Substitutions in a minibinder against an XRE family transcriptional regulator

The starting design is a 63-residue minibinder directed at an XRE family transcriptional regulator from Hyphomicrobiales. All structures and binding effects described here are computed and would need experiments to confirm them.

Target sequence: MSATKNFGTILRELRKLRELTQEDLALRTDRSVDAVSQWERGVYWPNFETLVRLGKALDVPVRVFFQEGDLVQSEQRAMLEIQAGVILSGLSDGDLAIAVEQLKALAKRGQSA

Starting binder: SRTLLEYVKSDLTPEEIAEAVKKFGAEAFLIAVARDPDLSEELARLSDRVLRENGLAPYPPDN

Predicted complex (target, then binder):
């Protein structure tokens, strides 16, 4: 998968995670809906100023759009890991502690099987 | 010679931005800068300007 296609996929999934339409995102970034569609389809890169606006609009650091993780193994797994990171970063300290305990229980169950 | 990461972690001048882009490509430079946790709005605007002025931008002009 090309780097622009990977960026577009991450952008689309994070927009959906935030429950925004392409029009909502266009308004938040002061860009056209057509531009948002083209970025999500991997047609071309947004410029750096737009990348900063996208990060603010979606409440994520810009580097999140360029995370690959261990993408060689599975694109679907890599995307879930990105989404999980974004969800965790938005939790309160108390909720994060609860989430970590749930994740530990899952990790132990999977290793025992 | 300097790696792309060494360029990105330095205080990039317009000349160094153009040099890094010519050496490594605009796409690689964009990705490396965008991954840097210290990306500032000032660096973003400078990089956009330098890439456009040198015909190296991997994106269309903003309309």

The binder's third helix lies across target Trp45, Phe48 and Phe66. Its fourth helix also meets Phe48, with binder Asp48 hydrogen-bonding to the backbone of target Phe48 and Glu49. The C-terminal loop follows target Tyr44 to Asn47. This design is the first lead, and each variant is built on and compared with the current lead.

(1) L30I+V33I alters two residues in helix 3: Leu30 rests on target Trp45, Phe48 and Phe66, and Val33 on Phe48. Introduced into this binder, the pair is a large predicted setback for binding. No reliable pose emerges. Earlier branching at position 30 or extra bulk at 33 may disturb the fit, but the two cannot be separated.

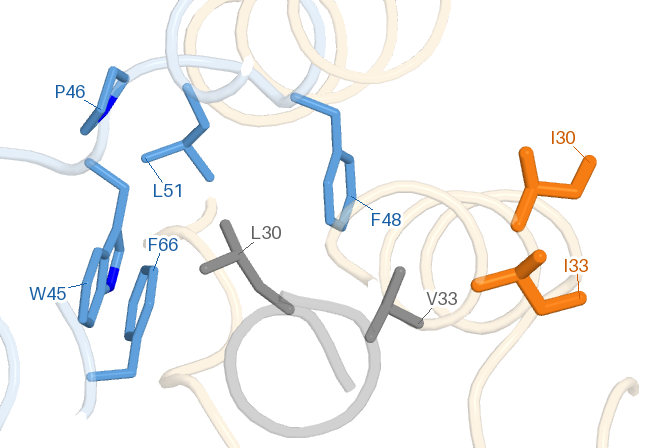
L30I+V33I overlaid on the lead's pose near target Trp45, Phe48 and Phe66, with old side chains gray, new ones orange and target residues blue. Each close-up shows one of several predicted models, with close polar atoms joined by dashes; a bond that most other predictions lack is treated as absent in the text.

(2) E27W replaces a helix 3 glutamate that lies against target Trp45. Given this substitution, the variant is expected to fall far short of the current lead in binding. Its placement is uncertain. The rigid indole may be too bulky for a site that accommodates a flexible side chain.

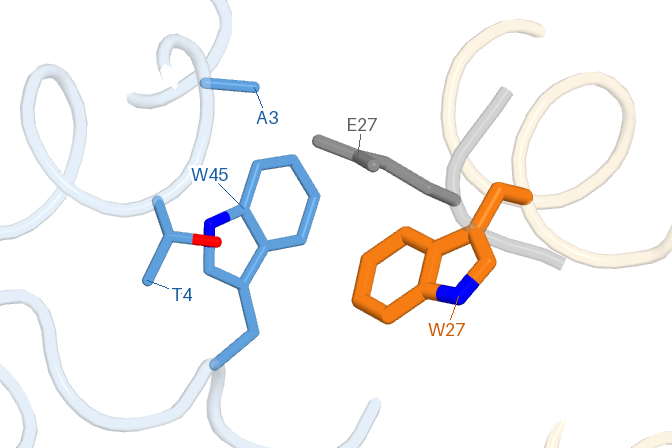
E27W with target Ala3, Thr4 and Trp45.

(3) R35E+D62P changes Arg35, which contacts target Phe66, hydrogen-bonds to its backbone and forms a salt bridge with Glu68, along with Asp62, a loop residue without steady target contact. In terms of predicted binding, this is a large step backward. No dependable complex results. Glutamate could repel Glu68, although the proline may also contribute.

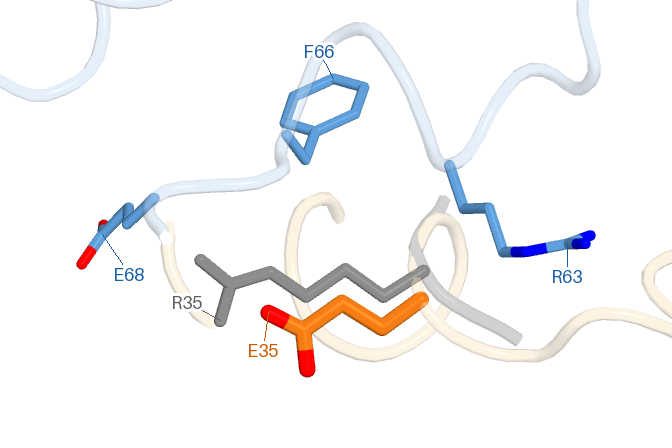
R35E overlaid on the lead's pose, with target Arg63, Phe66 and Glu68.

(4) L30K+Y59D substitutes Leu30, amid the target's three aromatic rings, and Tyr59, a loop residue covering target Trp45, Pro46 and Asn47. The pair makes modelled binding much weaker. The binder finds no convincing position. Both substitutions bring charge to largely nonpolar contacts, so either could be responsible.

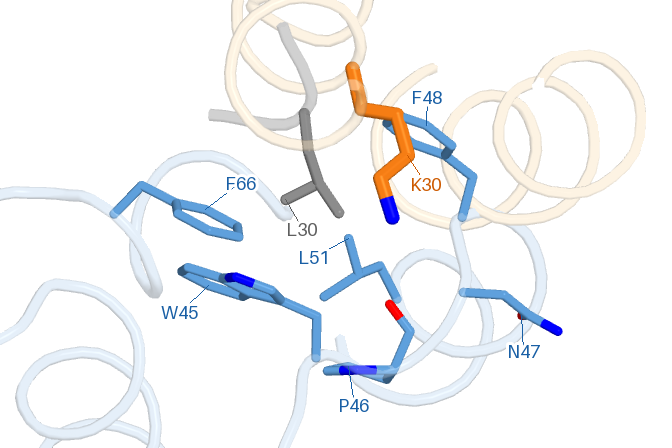
L30K overlaid on the lead's pose, with target Trp45, Phe48 and Phe66.

(5) R35Y exchanges the arginine that engages target Phe66 and Glu68 for an aromatic residue. It greatly weakens predicted binding to the target. The pose is unresolved. Tyrosine can pack against rings but cannot form the salt bridge, suggesting that arginine's charge and reach matter here.

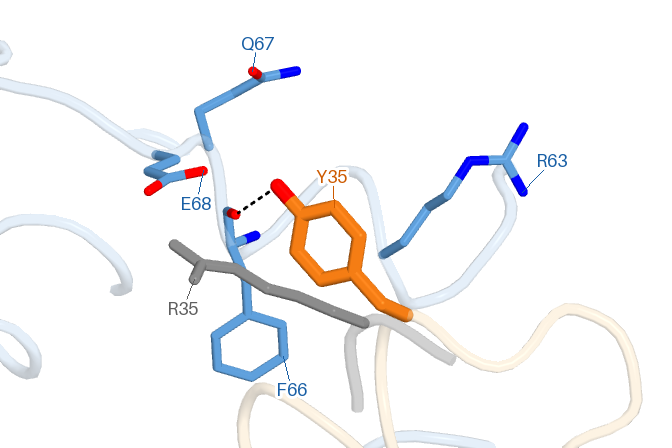
R35Y with target Arg63, Phe66 and Glu68.

(6) I31V+A44K alters Ile31, which touches target Trp45 and Phe66 from helix 3, and Ala44, which touches Phe48 from helix 4. Together they are a major setback for computed binding. No trustworthy pose is obtained. Valine may leave a gap, or lysine may crowd Phe48.

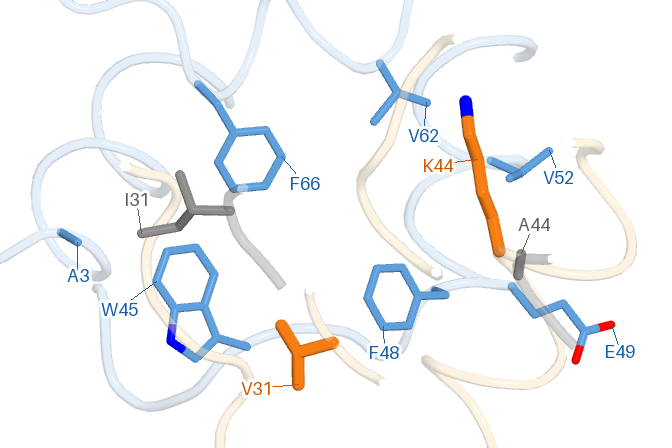
I31V+A44K overlaid on the lead's pose, with target Trp45, Phe48 and Phe66.

(7) I31K puts lysine in place of the isoleucine against target Trp45 and Phe66. The variant is expected to fall short of the current lead in binding. Lys31 keeps the Phe66 contact and forms a salt bridge with target Glu68, but leaves Trp45. The ion pair apparently does not repay the lost nonpolar packing.

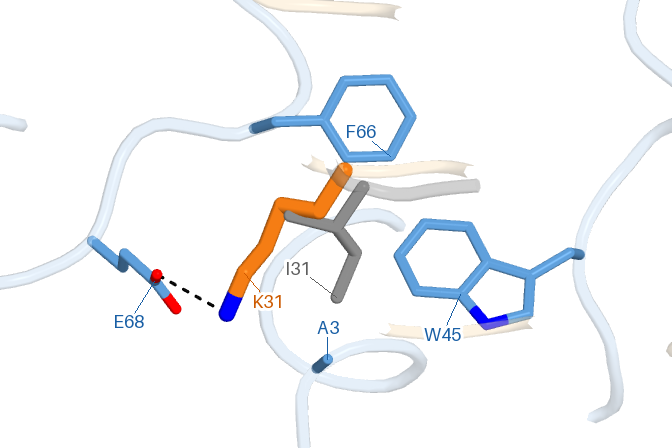
I31K with target Trp45, Phe66 and Glu68.

(8) L39Q changes the loop leucine between helices 3 and 4, which sits on target Val52 and Val62. For predicted binding, it is a large step backward from the current lead. The complex is poorly defined. A polar amide is probably ill suited to two valines that offer no side-chain hydrogen bonds.

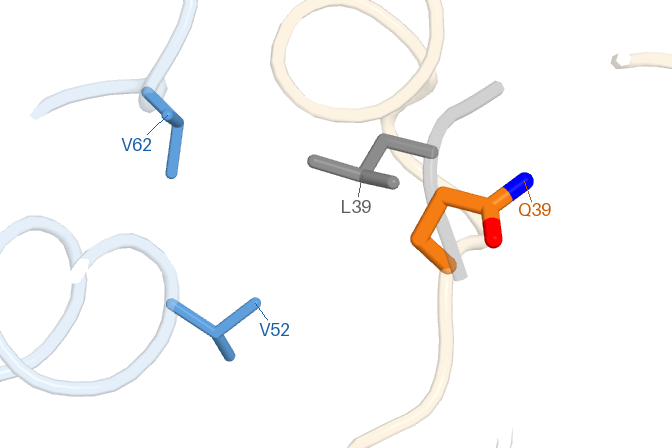
L39Q with target Val52 and Val62.

(9) R35D places a short acidic residue where arginine meets target Phe66 and Glu68. It makes predicted binding weaker. The pose shifts, and Asp35 pairs with target Arg63. Binder Ala34 gains target Val62, but Glu27 and Leu30 lose target Trp45, and Phe29 loses target Phe48. The new salt bridge seems to come at the expense of aromatic packing.

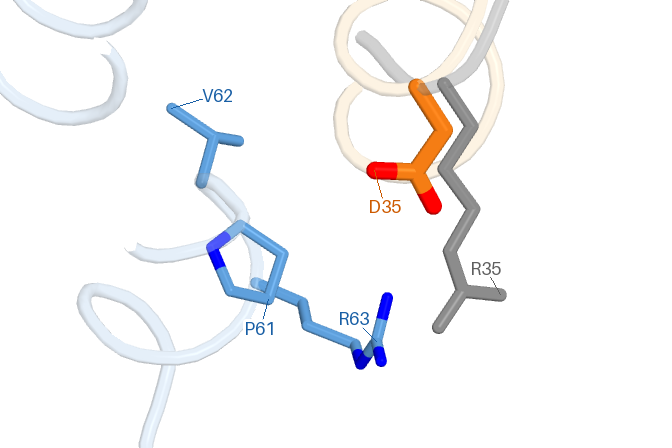
R35D with target Pro61, Val62 and Arg63, the old binder overlaid on the new pose.

(10) L30Y+L46K replaces Leu30, against target Trp45, Phe48 and Phe66, and Leu46, a helix 4 residue with no steady target contact. The pair greatly strengthens predicted binding, and the variant becomes the current lead. Tyr30 keeps all three aromatic partners, adds target Pro46 and Leu51, and hydrogen-bonds to the Pro46 backbone. Binder Asn63 gains contacts with target Tyr44 and Asn47, while Phe29 leaves target Phe48. Lys46 makes no lasting target contact, so fuller packing by tyrosine is a plausible explanation, though neither substitution is tested alone.

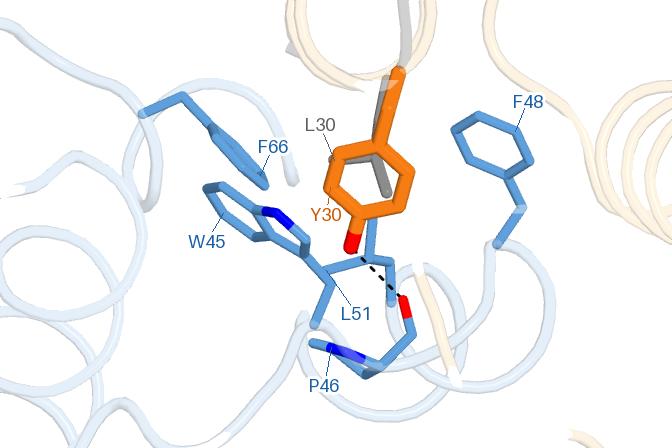
L30Y with target Trp45, Pro46, Phe48, Leu51 and Phe66.

(11) A34S adds a hydroxyl to the helix 3 alanine facing target Phe66. Introduced into the current lead, it is a predicted setback for binding. Ser34 still touches Phe66, so the contacts alone do not explain the loss. Burying a hydroxyl in nonpolar surroundings may be costly.

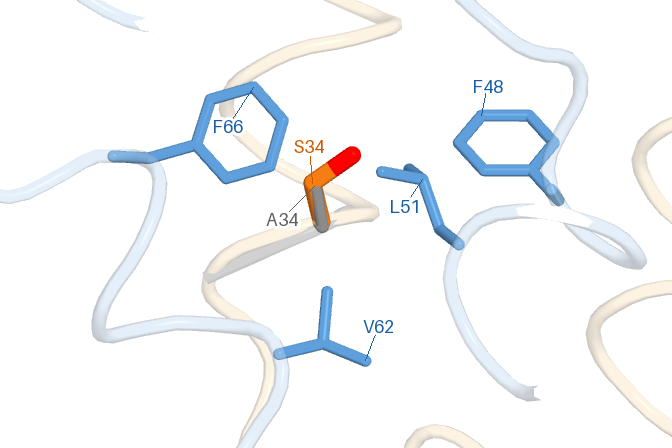
A34S with target Phe48, Leu51, Val62 and Phe66.

(12) P58R replaces a C-terminal loop proline that only grazes target Trp45. The variant is expected to bind less well than the current lead. Arg58 brushes target Tyr44, binder Ile31 loses target Phe66, and binder Asn63 loses contacts with target Tyr44 and Thr50. Proline may help by restraining the loop.

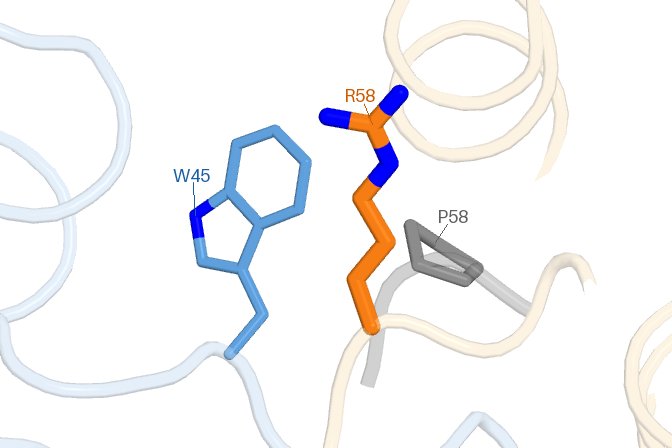
P58R with target Trp45.

(13) E41D shortens the helix 4 glutamate that forms a salt bridge with target Lys56. In terms of predicted binding, it is neither a gain nor a loss, and the lead is retained. Asp41 preserves the bridge, suggesting that side-chain length matters little here.

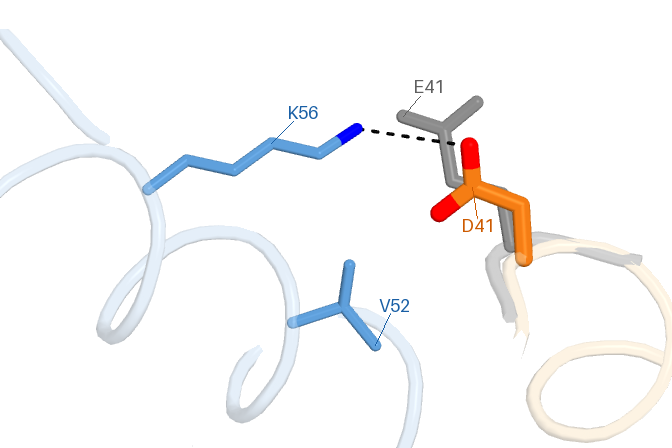
E41D with target Val52 and Lys56.

(14) P58A substitutes a small residue for the proline at the edge of target Trp45. It makes computed binding weaker. Ala58 lightly touches target Tyr44 and Trp45, while binder Asn63 loses target Trp39, Tyr44 and Asn47. Since small and large replacements both disturb the tail's contacts, proline's rigidity is probably what counts.

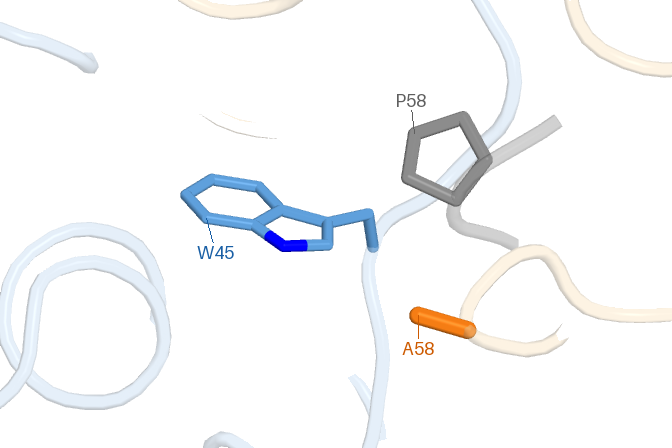
P58A with target Trp45.

(15) E41F exchanges the acidic partner of target Lys56 for an aromatic ring. It leaves predicted binding essentially unchanged and is not carried forward. Phe41 lies against target Glu49, Val52, Arg53 and Lys56. Binder Arg45 gains a salt bridge with Glu49 but also approaches the like-charged Arg53. The new contacts may roughly offset the lost Lys56 bridge.

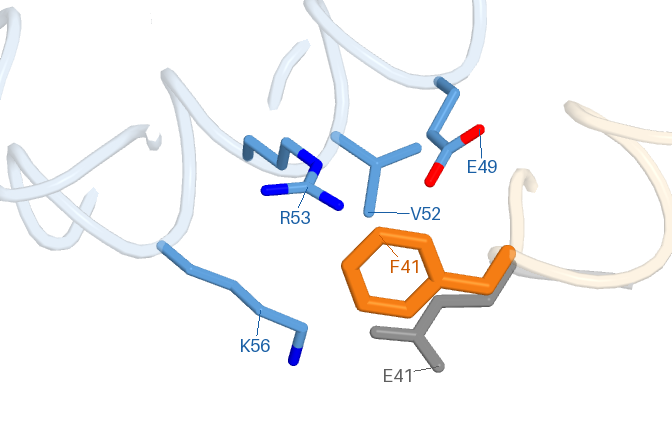
E41F with target Glu49, Val52, Arg53 and Lys56.

(16) S47L enlarges a helix 4 serine that touches target Phe48. Introduced into this binder, it is a predicted improvement for binding, and the variant becomes the current lead. Leu47 also meets Phe48, and probably covers the ring better than a small polar residue does. The gain comes despite binder Leu39 losing target Val62.

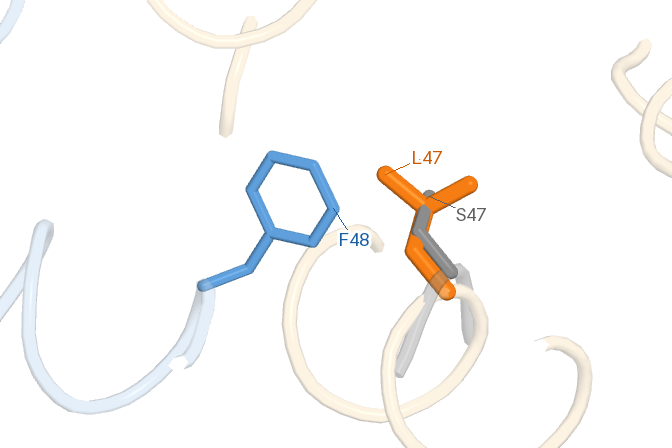
S47L with target Phe48.

(17) D11G changes a loop aspartate that has no steady target contact. The variant is expected to roughly equal the current lead in binding and is not kept. Gly11 likewise stays off the target, which probably explains the tolerance. Binder Arg35 loses its packing against target Glu68 with no evident cost.

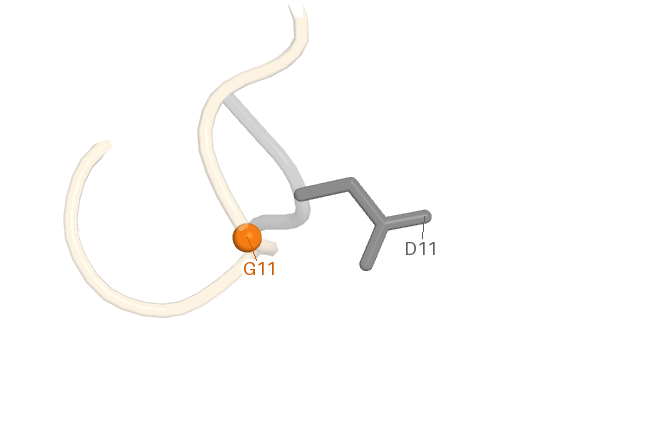
D11G, with no target residue near enough to be drawn.

(18) E42D shortens a helix 4 glutamate that makes no lasting contact with the target. For modelled binding, it is neither a gain nor a loss, so the lead stands. Asp42 keeps the charge and also lies outside the interface, presumably leaving it undisturbed.

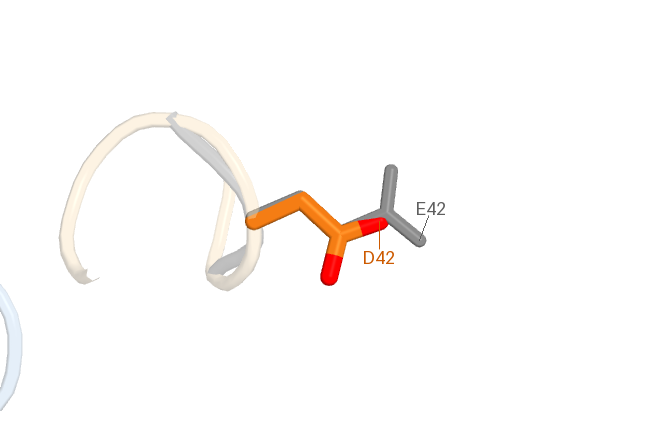
E42D, with no target residue within drawing range.

(19) Y30K replaces the tyrosine that contacts target Trp45, Phe48, Leu51 and Phe66 and hydrogen-bonds to the Pro46 backbone. It makes predicted binding much weaker. Lys30 retains only Trp45 and Phe48, and binder Tyr59 loses target Trp45 and Pro46. New contacts from binder Ala34, Asp62 and Asn63 do not compensate. This site appears to need a well-fitting, uncharged side chain.

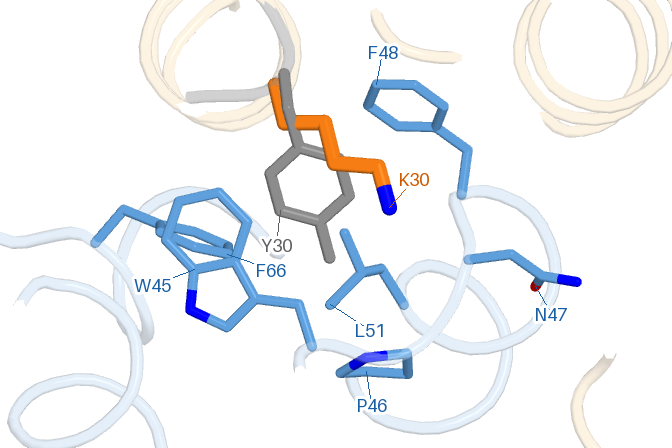
Y30K with target Trp45, Pro46, Phe48, Leu51 and Phe66.

The best design overall is variant 16, carrying L30Y+L46K+S47L. It is predicted to bind far better than the starting design, with a confidently modelled interface.

Final binder: SRTLLEYVKSDLTPEEIAEAVKKFGAEAFYIAVARDPDLSEELARKLDRVLRENGLAPYPPDN

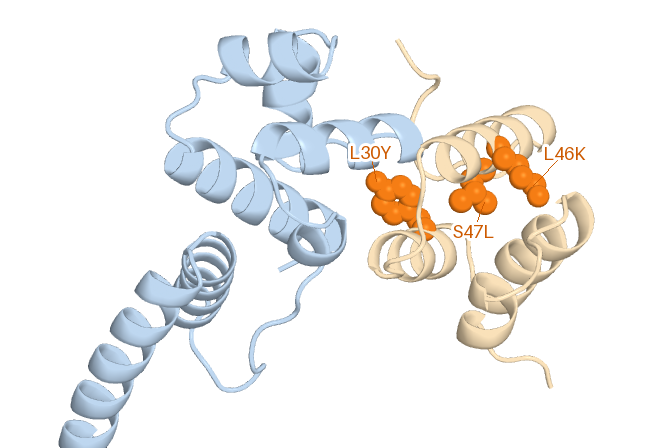
The final complex, with the target pale blue, the binder pale orange and side chains that differ from the start as orange spheres.

The predictions favor a binder that closely covers target Trp45, Phe48 and Phe66. Tyrosine suits binder position 30, where it combines ring packing with a hydrogen bond to the target backbone. Around it, they favor nonpolar residues: isoleucine at 31, alanine at 34, leucine at 39 against target Val52, and leucine at 47 against target Phe48. They also favor arginine at 35, facing target Glu68, and proline at 58, probably to shape the tail. Binder Val33, Ala44, Asp48 and Tyr59 remain in the interface, but their individual contributions are untested. Position 41 accepts an acid or phenylalanine, and positions 11 and 42 tolerate the substitutions tried. The changes predicted to be worth avoiding are charged or polar residues in the nonpolar contacts, tryptophan at 27, and loss of Arg35 or Pro58, even when a replacement makes a new salt bridge.